Q: The target is a DUF1249 domain-containing protein from Gammaproteobacteria: MLNLVRPINKSFCLQVLCEENYTRLSRLIPKITEGDFNSIAVDSQVIATGPFTYTVYFQHAHTSKEATKSRFKCRVYLDTKSVEVIHIDEHVSSGQQQNLSPKEILNNKWAINYFFEKWLTFLLSFADEHSRQQTINA

The starting minibinder is: MIELTFYEDDFVIYNYLEPVDSDGYRKLKILITDENGNEHTLRYRYDASKTLSEVFREYSDEINRVFELLRQ

Modelled complex:
């Protein structure tokens, strides 16, 4: 009965991912809802502001480690509580004029936002491990 | 006005969100365009406490019917 298992739209899944990433990011940047990007774990460079939106570069505060050298250019939507990666700086940008199909655009957006999810999850696990190590004889 | 662009198969989906009104509701206009220039418009008013992904899940059947119509 294939009509009982409906295909999930990939664009819908991408929106869910971007909303979940905002939640992850808000745990790392506690006052993000106020437009305050101060954080112990994340270096932020705001490069543009608009109504309820920010374009921000995010990077791990301890950038000496190779696994955390990525710099993410993101659009942060405060009103809809989501964050979308525009591109990742460590890649030599090919954001030059290309005639990408909508499917190709979606696939690219999925890939970079999924990588961002993994990066945020890594930073959160690092923070959790640091907190646990401070609690001896729990 | 907030504008978000989504991509699905060969469709470009423009989402226009008005500011939350005094009753706590938000108007959403969804413009679905195909590669041939055909367009379909959907309009919703939803409780702004919902996330956009929750709204899309709620209306997914109607949105997918538009996709099927345009694929013909």
């Amino acid at each position: 009965m294939l009509n009982l298992v409906r295909p999930i739209n990939k664009s819908f899944c991408l929106q869910v991912l971007c909303e979940e990433n905002y939640t992850r990011l808000s745990r790392l940047i506690p006052k993000i809802t106020e437009g305050d990007f101060n954080s112990i774990a994340v270096d932020s460079q705001v490069i543009a502001t608009g109504p309820f939106t920010y374009t921000v570069y995010f990077q791990h505060a301890h950038t000496s480690k190779e696994a955390t050298k990525s710099r993410f250019k993101c659009r942060v939507y405060l009103d809809t509580k989501s964050v979308e990666v525009i591109h990742i700086d460590e890649h030599v940008s090919s954001g030059q004029q290309q005639n990408l199909s909508p499917k190709e655009i979606l696939n690219n957006k999925w890939a970079i936002n999924y990588f961002f999810e993994k990066w945020l999850t890594f930073l959160l696990s690092f923070a959790d491990e640091h907190s646990r190590q401070q609690t001896i004889n729990a | 006005m907030i504008e978000l662009t989504f991509y699905e198969d060969d469709f470009v989906i423009y989402n226009y969100l008005e500011p939350v009104d005094s009753d706590g509701y938000r108007k959403l206009k969804i413009l679905i365009t195909d590669e041939n220039g055909n367009e379909h418009t959907l309009r919703y008013r939803y409780d702004a406490s919902k996330t956009l992904s929750e709204v899309f899940r709620e209306y997914s059947d109607e949105i997918n019917r538009v996709f099927e119509l345009l694929r013909q």

All structures and binding effects here are computed, not measured.

Q: Predicted gain, loss or no change from P19L in the binder?

A: A large predicted loss. P19 sits in a loop with no lasting target contact, yet the leucine candidate cannot be placed reliably. Proline restricts the backbone, so it may help shape the binder.

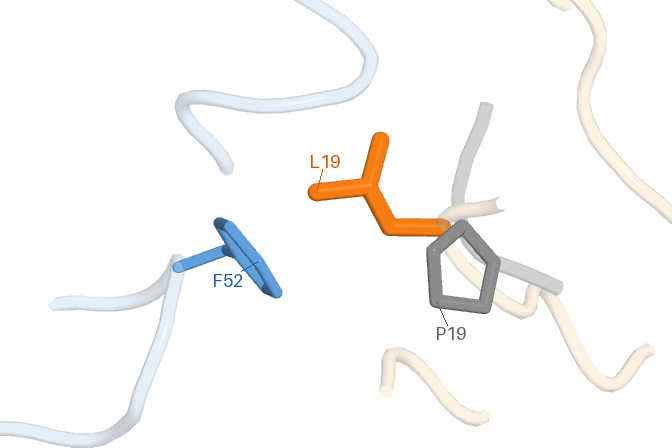
P19L near target F52, with the old side chain gray, the new one orange and target residues blue. Each close-up shows one of several predicted models, with close polar atoms joined by dashes; only those that persist from model to model count as bonds in the text.

Q: My colleague expects F6V with L17Q to bind more poorly than the baseline. Is that the prediction?

A: Yes, by far. F6, in the binder's first strand, rests against target S11 and Q15, while L17, in the second, grazes target T80. No dependable pose emerges. Losing hydrophobic bulk at either position could be responsible.

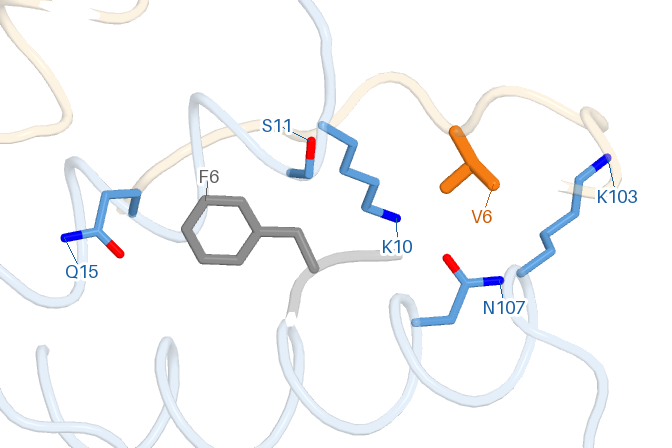
F6V overlaid on the baseline pose, near target S11 and Q15.

Q: By your best estimate, does D9E strengthen, weaken or preserve binding?

A: It greatly strengthens predicted binding and becomes the baseline. Either residue in this binder loop makes a backbone-to-backbone hydrogen bond with target K103. Glutamate keeps the charge and adds reach, but the contacts do not explain the gain.

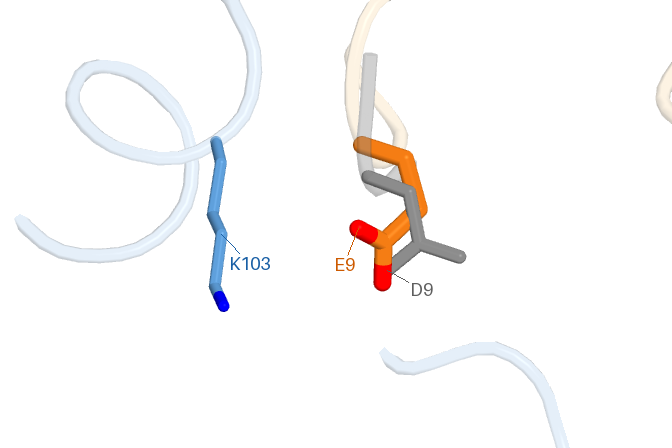
D9E beside target K103.

Q: Gain, loss or no change expected from F56Y with N64K?

A: A large expected loss, with no reliable pose. In the binder's helix, F56 lies against target F12 and N64 hydrogen-bonds to target N9. An added hydroxyl may disturb the nonpolar contact, or lysine may fail to replace the amide's bond.

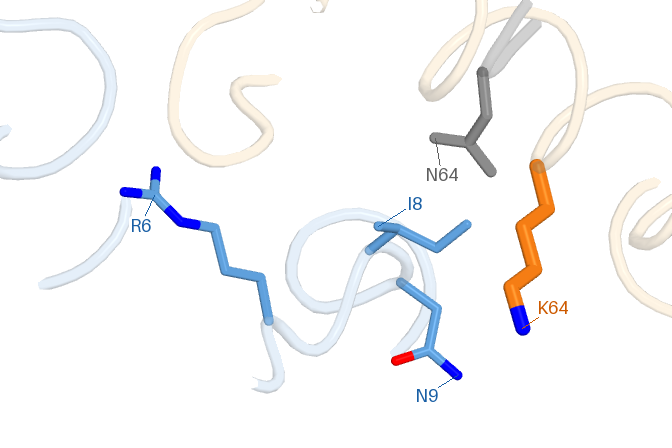
N64K near target R6, I8 and N9.

Q: Is L4M with S53G predicted to bind more poorly, as my colleague thinks?

A: No, it is predicted to bind more strongly, and both changes carry forward. Methionine keeps the first strand's contact with target Y77. In the helix, glycine gives up serine's contacts with target Q15 and V16 and its side-chain hydrogen bond to target E19, keeping the backbone bond. Binder I2 gains contact with target Y77, and binder E8 engages target N9 and S11 further. The binder may settle differently, but neither change can be credited alone.

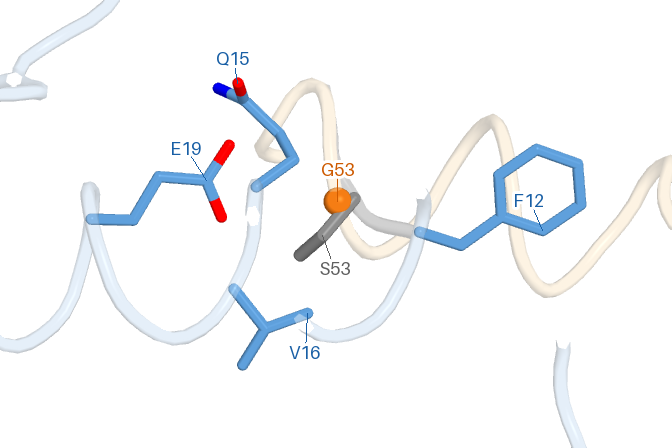
S53G near target Q15, V16 and E19.

Q: What is your estimate for I2T, K29T and R57I together?

A: They strengthen binding, by this estimate, giving a new baseline. In the first strand, T2 keeps isoleucine's contacts with target Y77 and D79, and its hydroxyl allows a hydrogen bond to D79. In the helix, nonpolar I57 settles against target I8, which arginine only brushed. Position 29, in the third strand, has no lasting contact either way. Binder R26 also engages target D79 more fully. Any of these could contribute.

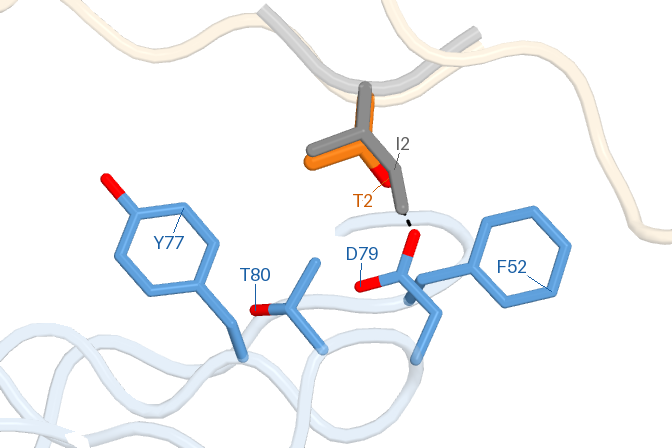
I2T near target Y77 and D79.

Q: Predicted gain, loss or no change from M4L with G53S?

A: Essentially no predicted change, so M4 and G53 stay. Leucine still meets target Y77, and serine recovers its contacts with target Q15, V16 and E19, while binder L52 loses touch with Q15. The pair that helped earlier seems dispensable in this background.

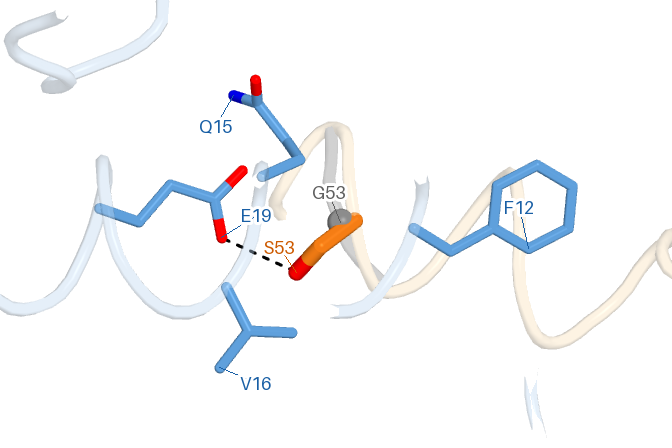
G53S near target Q15, V16 and E19.

Q: My colleague expects poorer binding from F6V, Y7I and E9M. Do the predictions agree?

A: Yes, much poorer, with no trustworthy pose. Binder F6 touches target Q15, and its strand neighbor Y7 spreads across target P102, I105 and K109. Smaller branched side chains may not cover those surfaces. The loop also loses E9's charge, so the cause is unresolved.

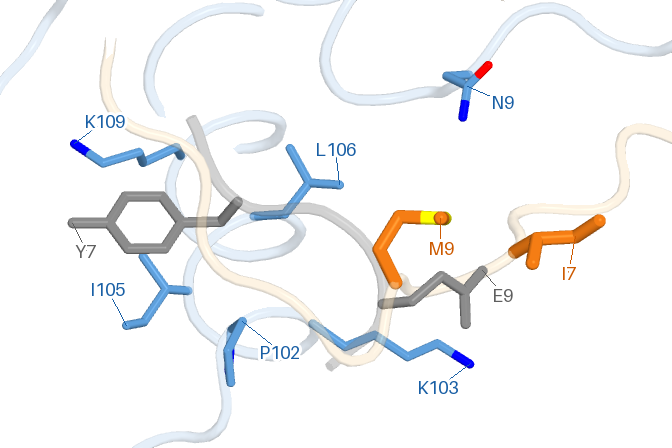
Y7I and E9M overlaid on the baseline pose, near target P102, K103, I105 and K109.

Q: Would you estimate that L52H with G53L strengthens, weakens or preserves binding?

A: It weakens it sharply, by this estimate, and the pose becomes uncertain. Both backbones, at the start of the binder's helix, hydrogen-bond to target E19, and L52 touches target Q15. Glycine and serine both fit at 53, so leucine may be too bulky, though the more polar histidine could also be responsible.

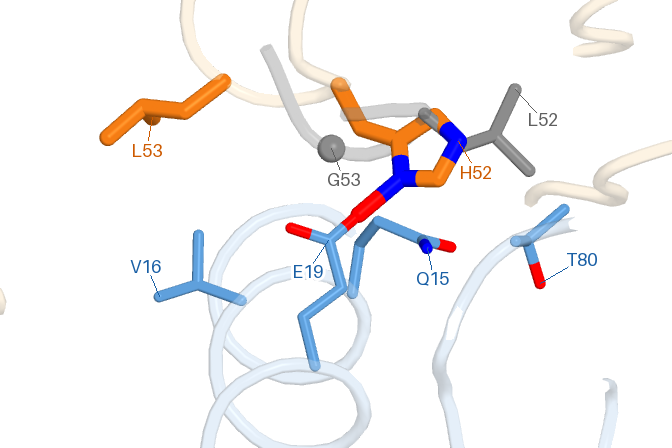
L52H and G53L near target Q15, V16 and E19.

Q: Gain, loss or no change computed for E3H, T51P and I63V?

A: A large computed loss. Proline, in the loop before the binder's helix, lacks threonine's hydrogen-bond donors and loses the bond to target E19. Strand position 3 still skims target Y77, and helix position 63 still meets target F12. The pose shifts: binder M4 moves from target Y77 to Q15, binder F6 leaves Q15, and binder E8 loses its bond to target N9. T51P is a plausible cause, but is not isolated.

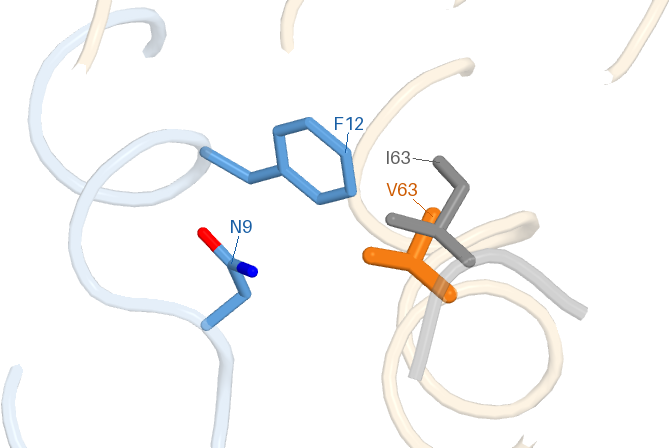
I63V near target N9 and F12.

Q: Is my colleague right to expect poorer binding from I57F?

A: No, predicted binding is comparable, and I57 stays. The larger ring trades target I8 for target F12, C13 and V16, while binder E8 loses its hydrogen bond to target N9. The gains and losses may cancel.

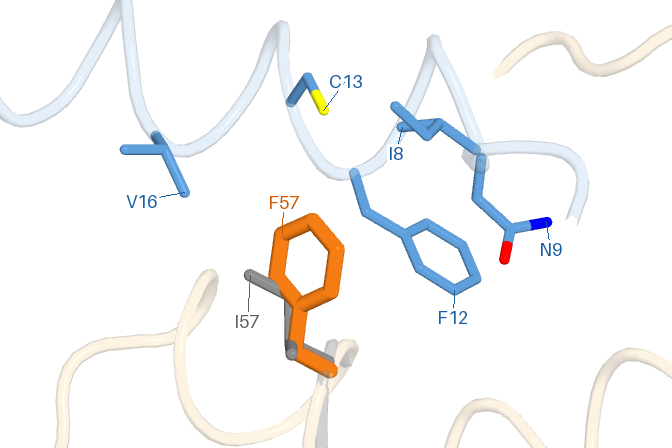
I57F near target I8, F12, C13 and V16.

Q: What is your estimate for Y7H, R26F and F56M?

A: Much weaker binding, by this estimate, with no reliable placement. R26, in the binder's third strand, forms a salt bridge with target D79, which phenylalanine cannot do. Histidine offers less surface than tyrosine for target P102, I105 and K109, and methionine removes the ring against target F12. Each could matter.

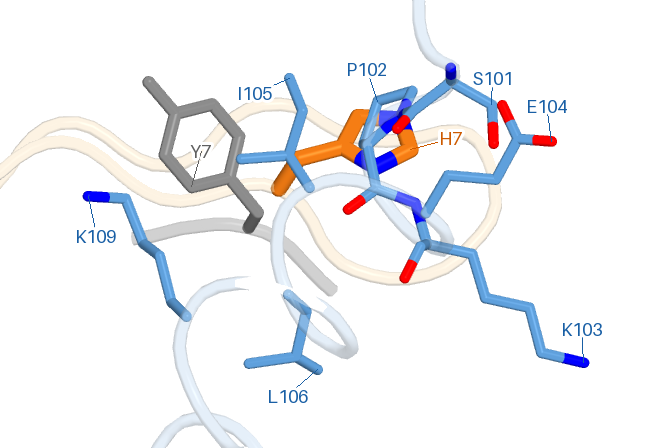
Y7H overlaid on the baseline pose, near target P102, I105 and K109.

Q: Predicted gain, loss or no change from R26K alone?

A: A large predicted loss, with no dependable pose. Beyond its salt bridge, binder R26 lies against target D79 and hydrogen-bonds to its backbone. Lysine keeps the charge, so arginine's reach and broad, hydrogen-bonding guanidinium group probably matter.

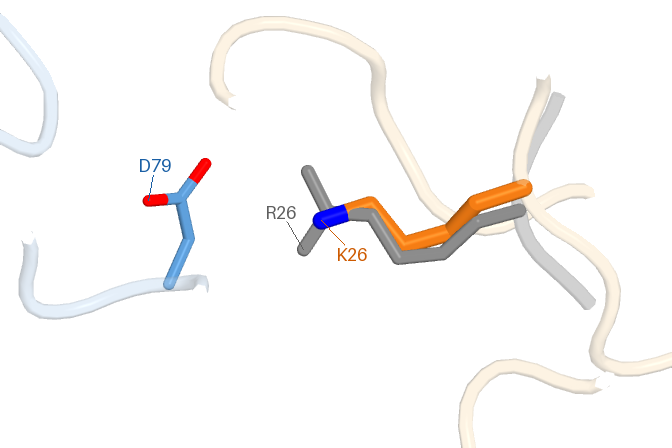
R26K overlaid on the baseline pose, beside target D79.

Q: Does T2K with E9M bind more poorly in the predictions, as my colleague suspects?

A: Yes, far more poorly, and no pose is convincing. Lysine might pair with target D79, but could fit badly where compact T2 bonds to it and touches target Y77. Methionine could in principle keep E9's backbone bond to target K103, but removes the acid. Their effects cannot be separated.

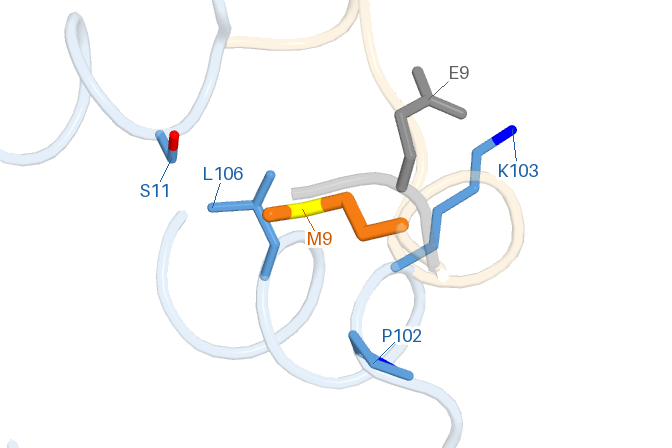
E9M overlaid on the baseline pose, near target P102 and K103.

Q: By your estimate, does D10N strengthen, weaken or preserve binding?

A: It preserves it, by this estimate, and D10 stays. Either residue in this binder loop only grazes target P102, so the charge here appears unimportant.

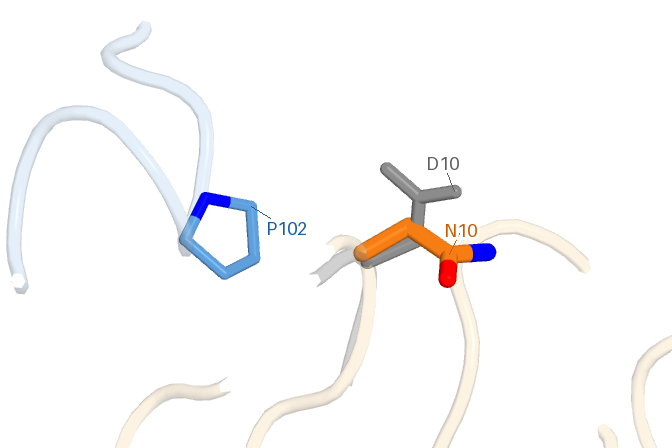
D10N beside target P102.

Q: Gain, loss or no change expected from F6L, Y7L and E9V?

A: A large expected loss, with an uncertain pose. Leucines stay hydrophobic but lack the flat rings that meet target Q15 and the P102, I105 and K109 patch. Valine also puts a branched, uncharged residue in the loop by target K103, so the rings alone cannot be blamed.

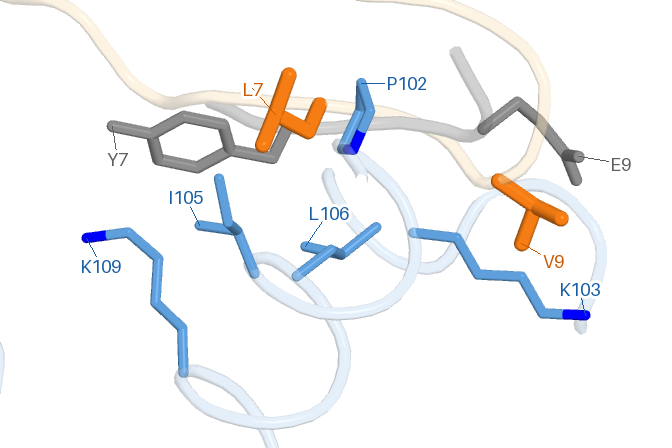
Y7L and E9V near target P102, K103, I105 and K109.

Q: My colleague expects E8M, V12E and S60L to bind more poorly. Is that predicted?

A: Yes, by a wide margin, with no reliable pose. Methionine cannot reproduce the hydrogen bonds from E8, in the binder's first strand, to target N9 and S11. V12E puts a charge on the second strand against nonpolar target P102, and S60L, in the helix, may crowd target F12.

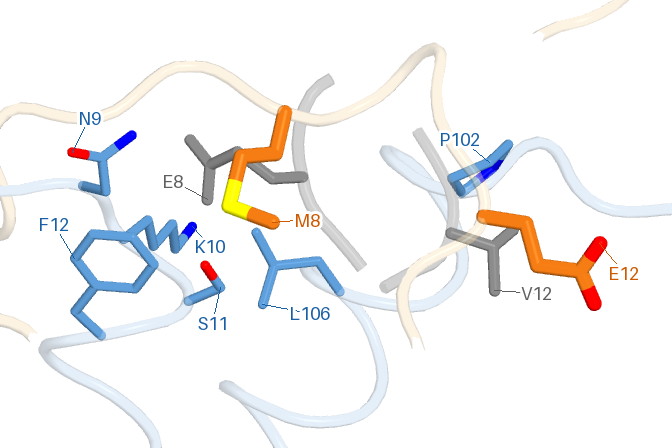
E8M and V12E overlaid on the baseline pose, near target N9, S11 and P102.

Q: What is your estimate for Y14D with F56L?

A: Weaker binding, by this estimate. Binder L56 still meets target F12 and adds Q15, while second-strand position 14 has no lasting contact either way. Elsewhere, binder E8 loses its bond to target N9, binder V12 leaves target P102, and binder R26 sits less snugly on target D79. Losing either ring may subtly reshape the binder.

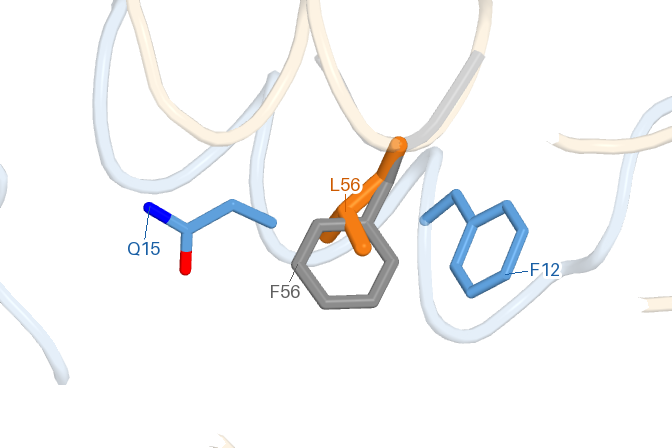
F56L near target F12 and Q15.

Q: Which design comes out best overall?

A: The one carrying I2T, L4M, D9E, K29T, S53G and R57I, with a confidently modelled interface and far stronger predicted binding than the start: MTEMTFYEEDFVIYNYLEPVDSDGYRKLTILITDENGNEHTLRYRYDASKTLGEVFIEYSDEINRVFELLRQ

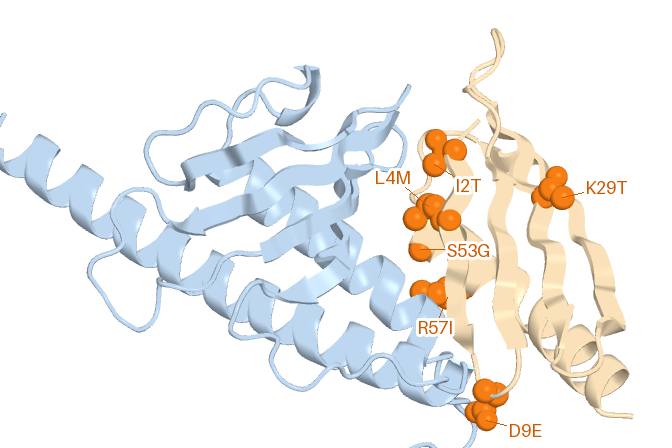
The final complex, with the target pale blue, the binder pale orange and side chains that differ from the start as orange spheres.

Q: What does this target want from a binder?

A: The clearest preferences in the predictions are glutamate over aspartate at binder position 9, beside target K103, and arginine over lysine at 26, against target D79. They also favor keeping binder P19.

Evidence from combined changes favors rings at binder 6, 7 and 56, facing target Q15, the P102 patch and F12 respectively. It supports hydrogen-bonding side chains at binder 2, 8, 51 and 64 for target D79, S11, E19 and N9, nonpolar ones at 4, 12, 52 and 57, and small ones at 53 and 60.

The predictions tolerate asparagine at binder 10 and phenylalanine at 57. They disfavor combinations that remove the interface rings, strip the acids from binder 8 or 9, or disturb the start of the helix where it meets target E19.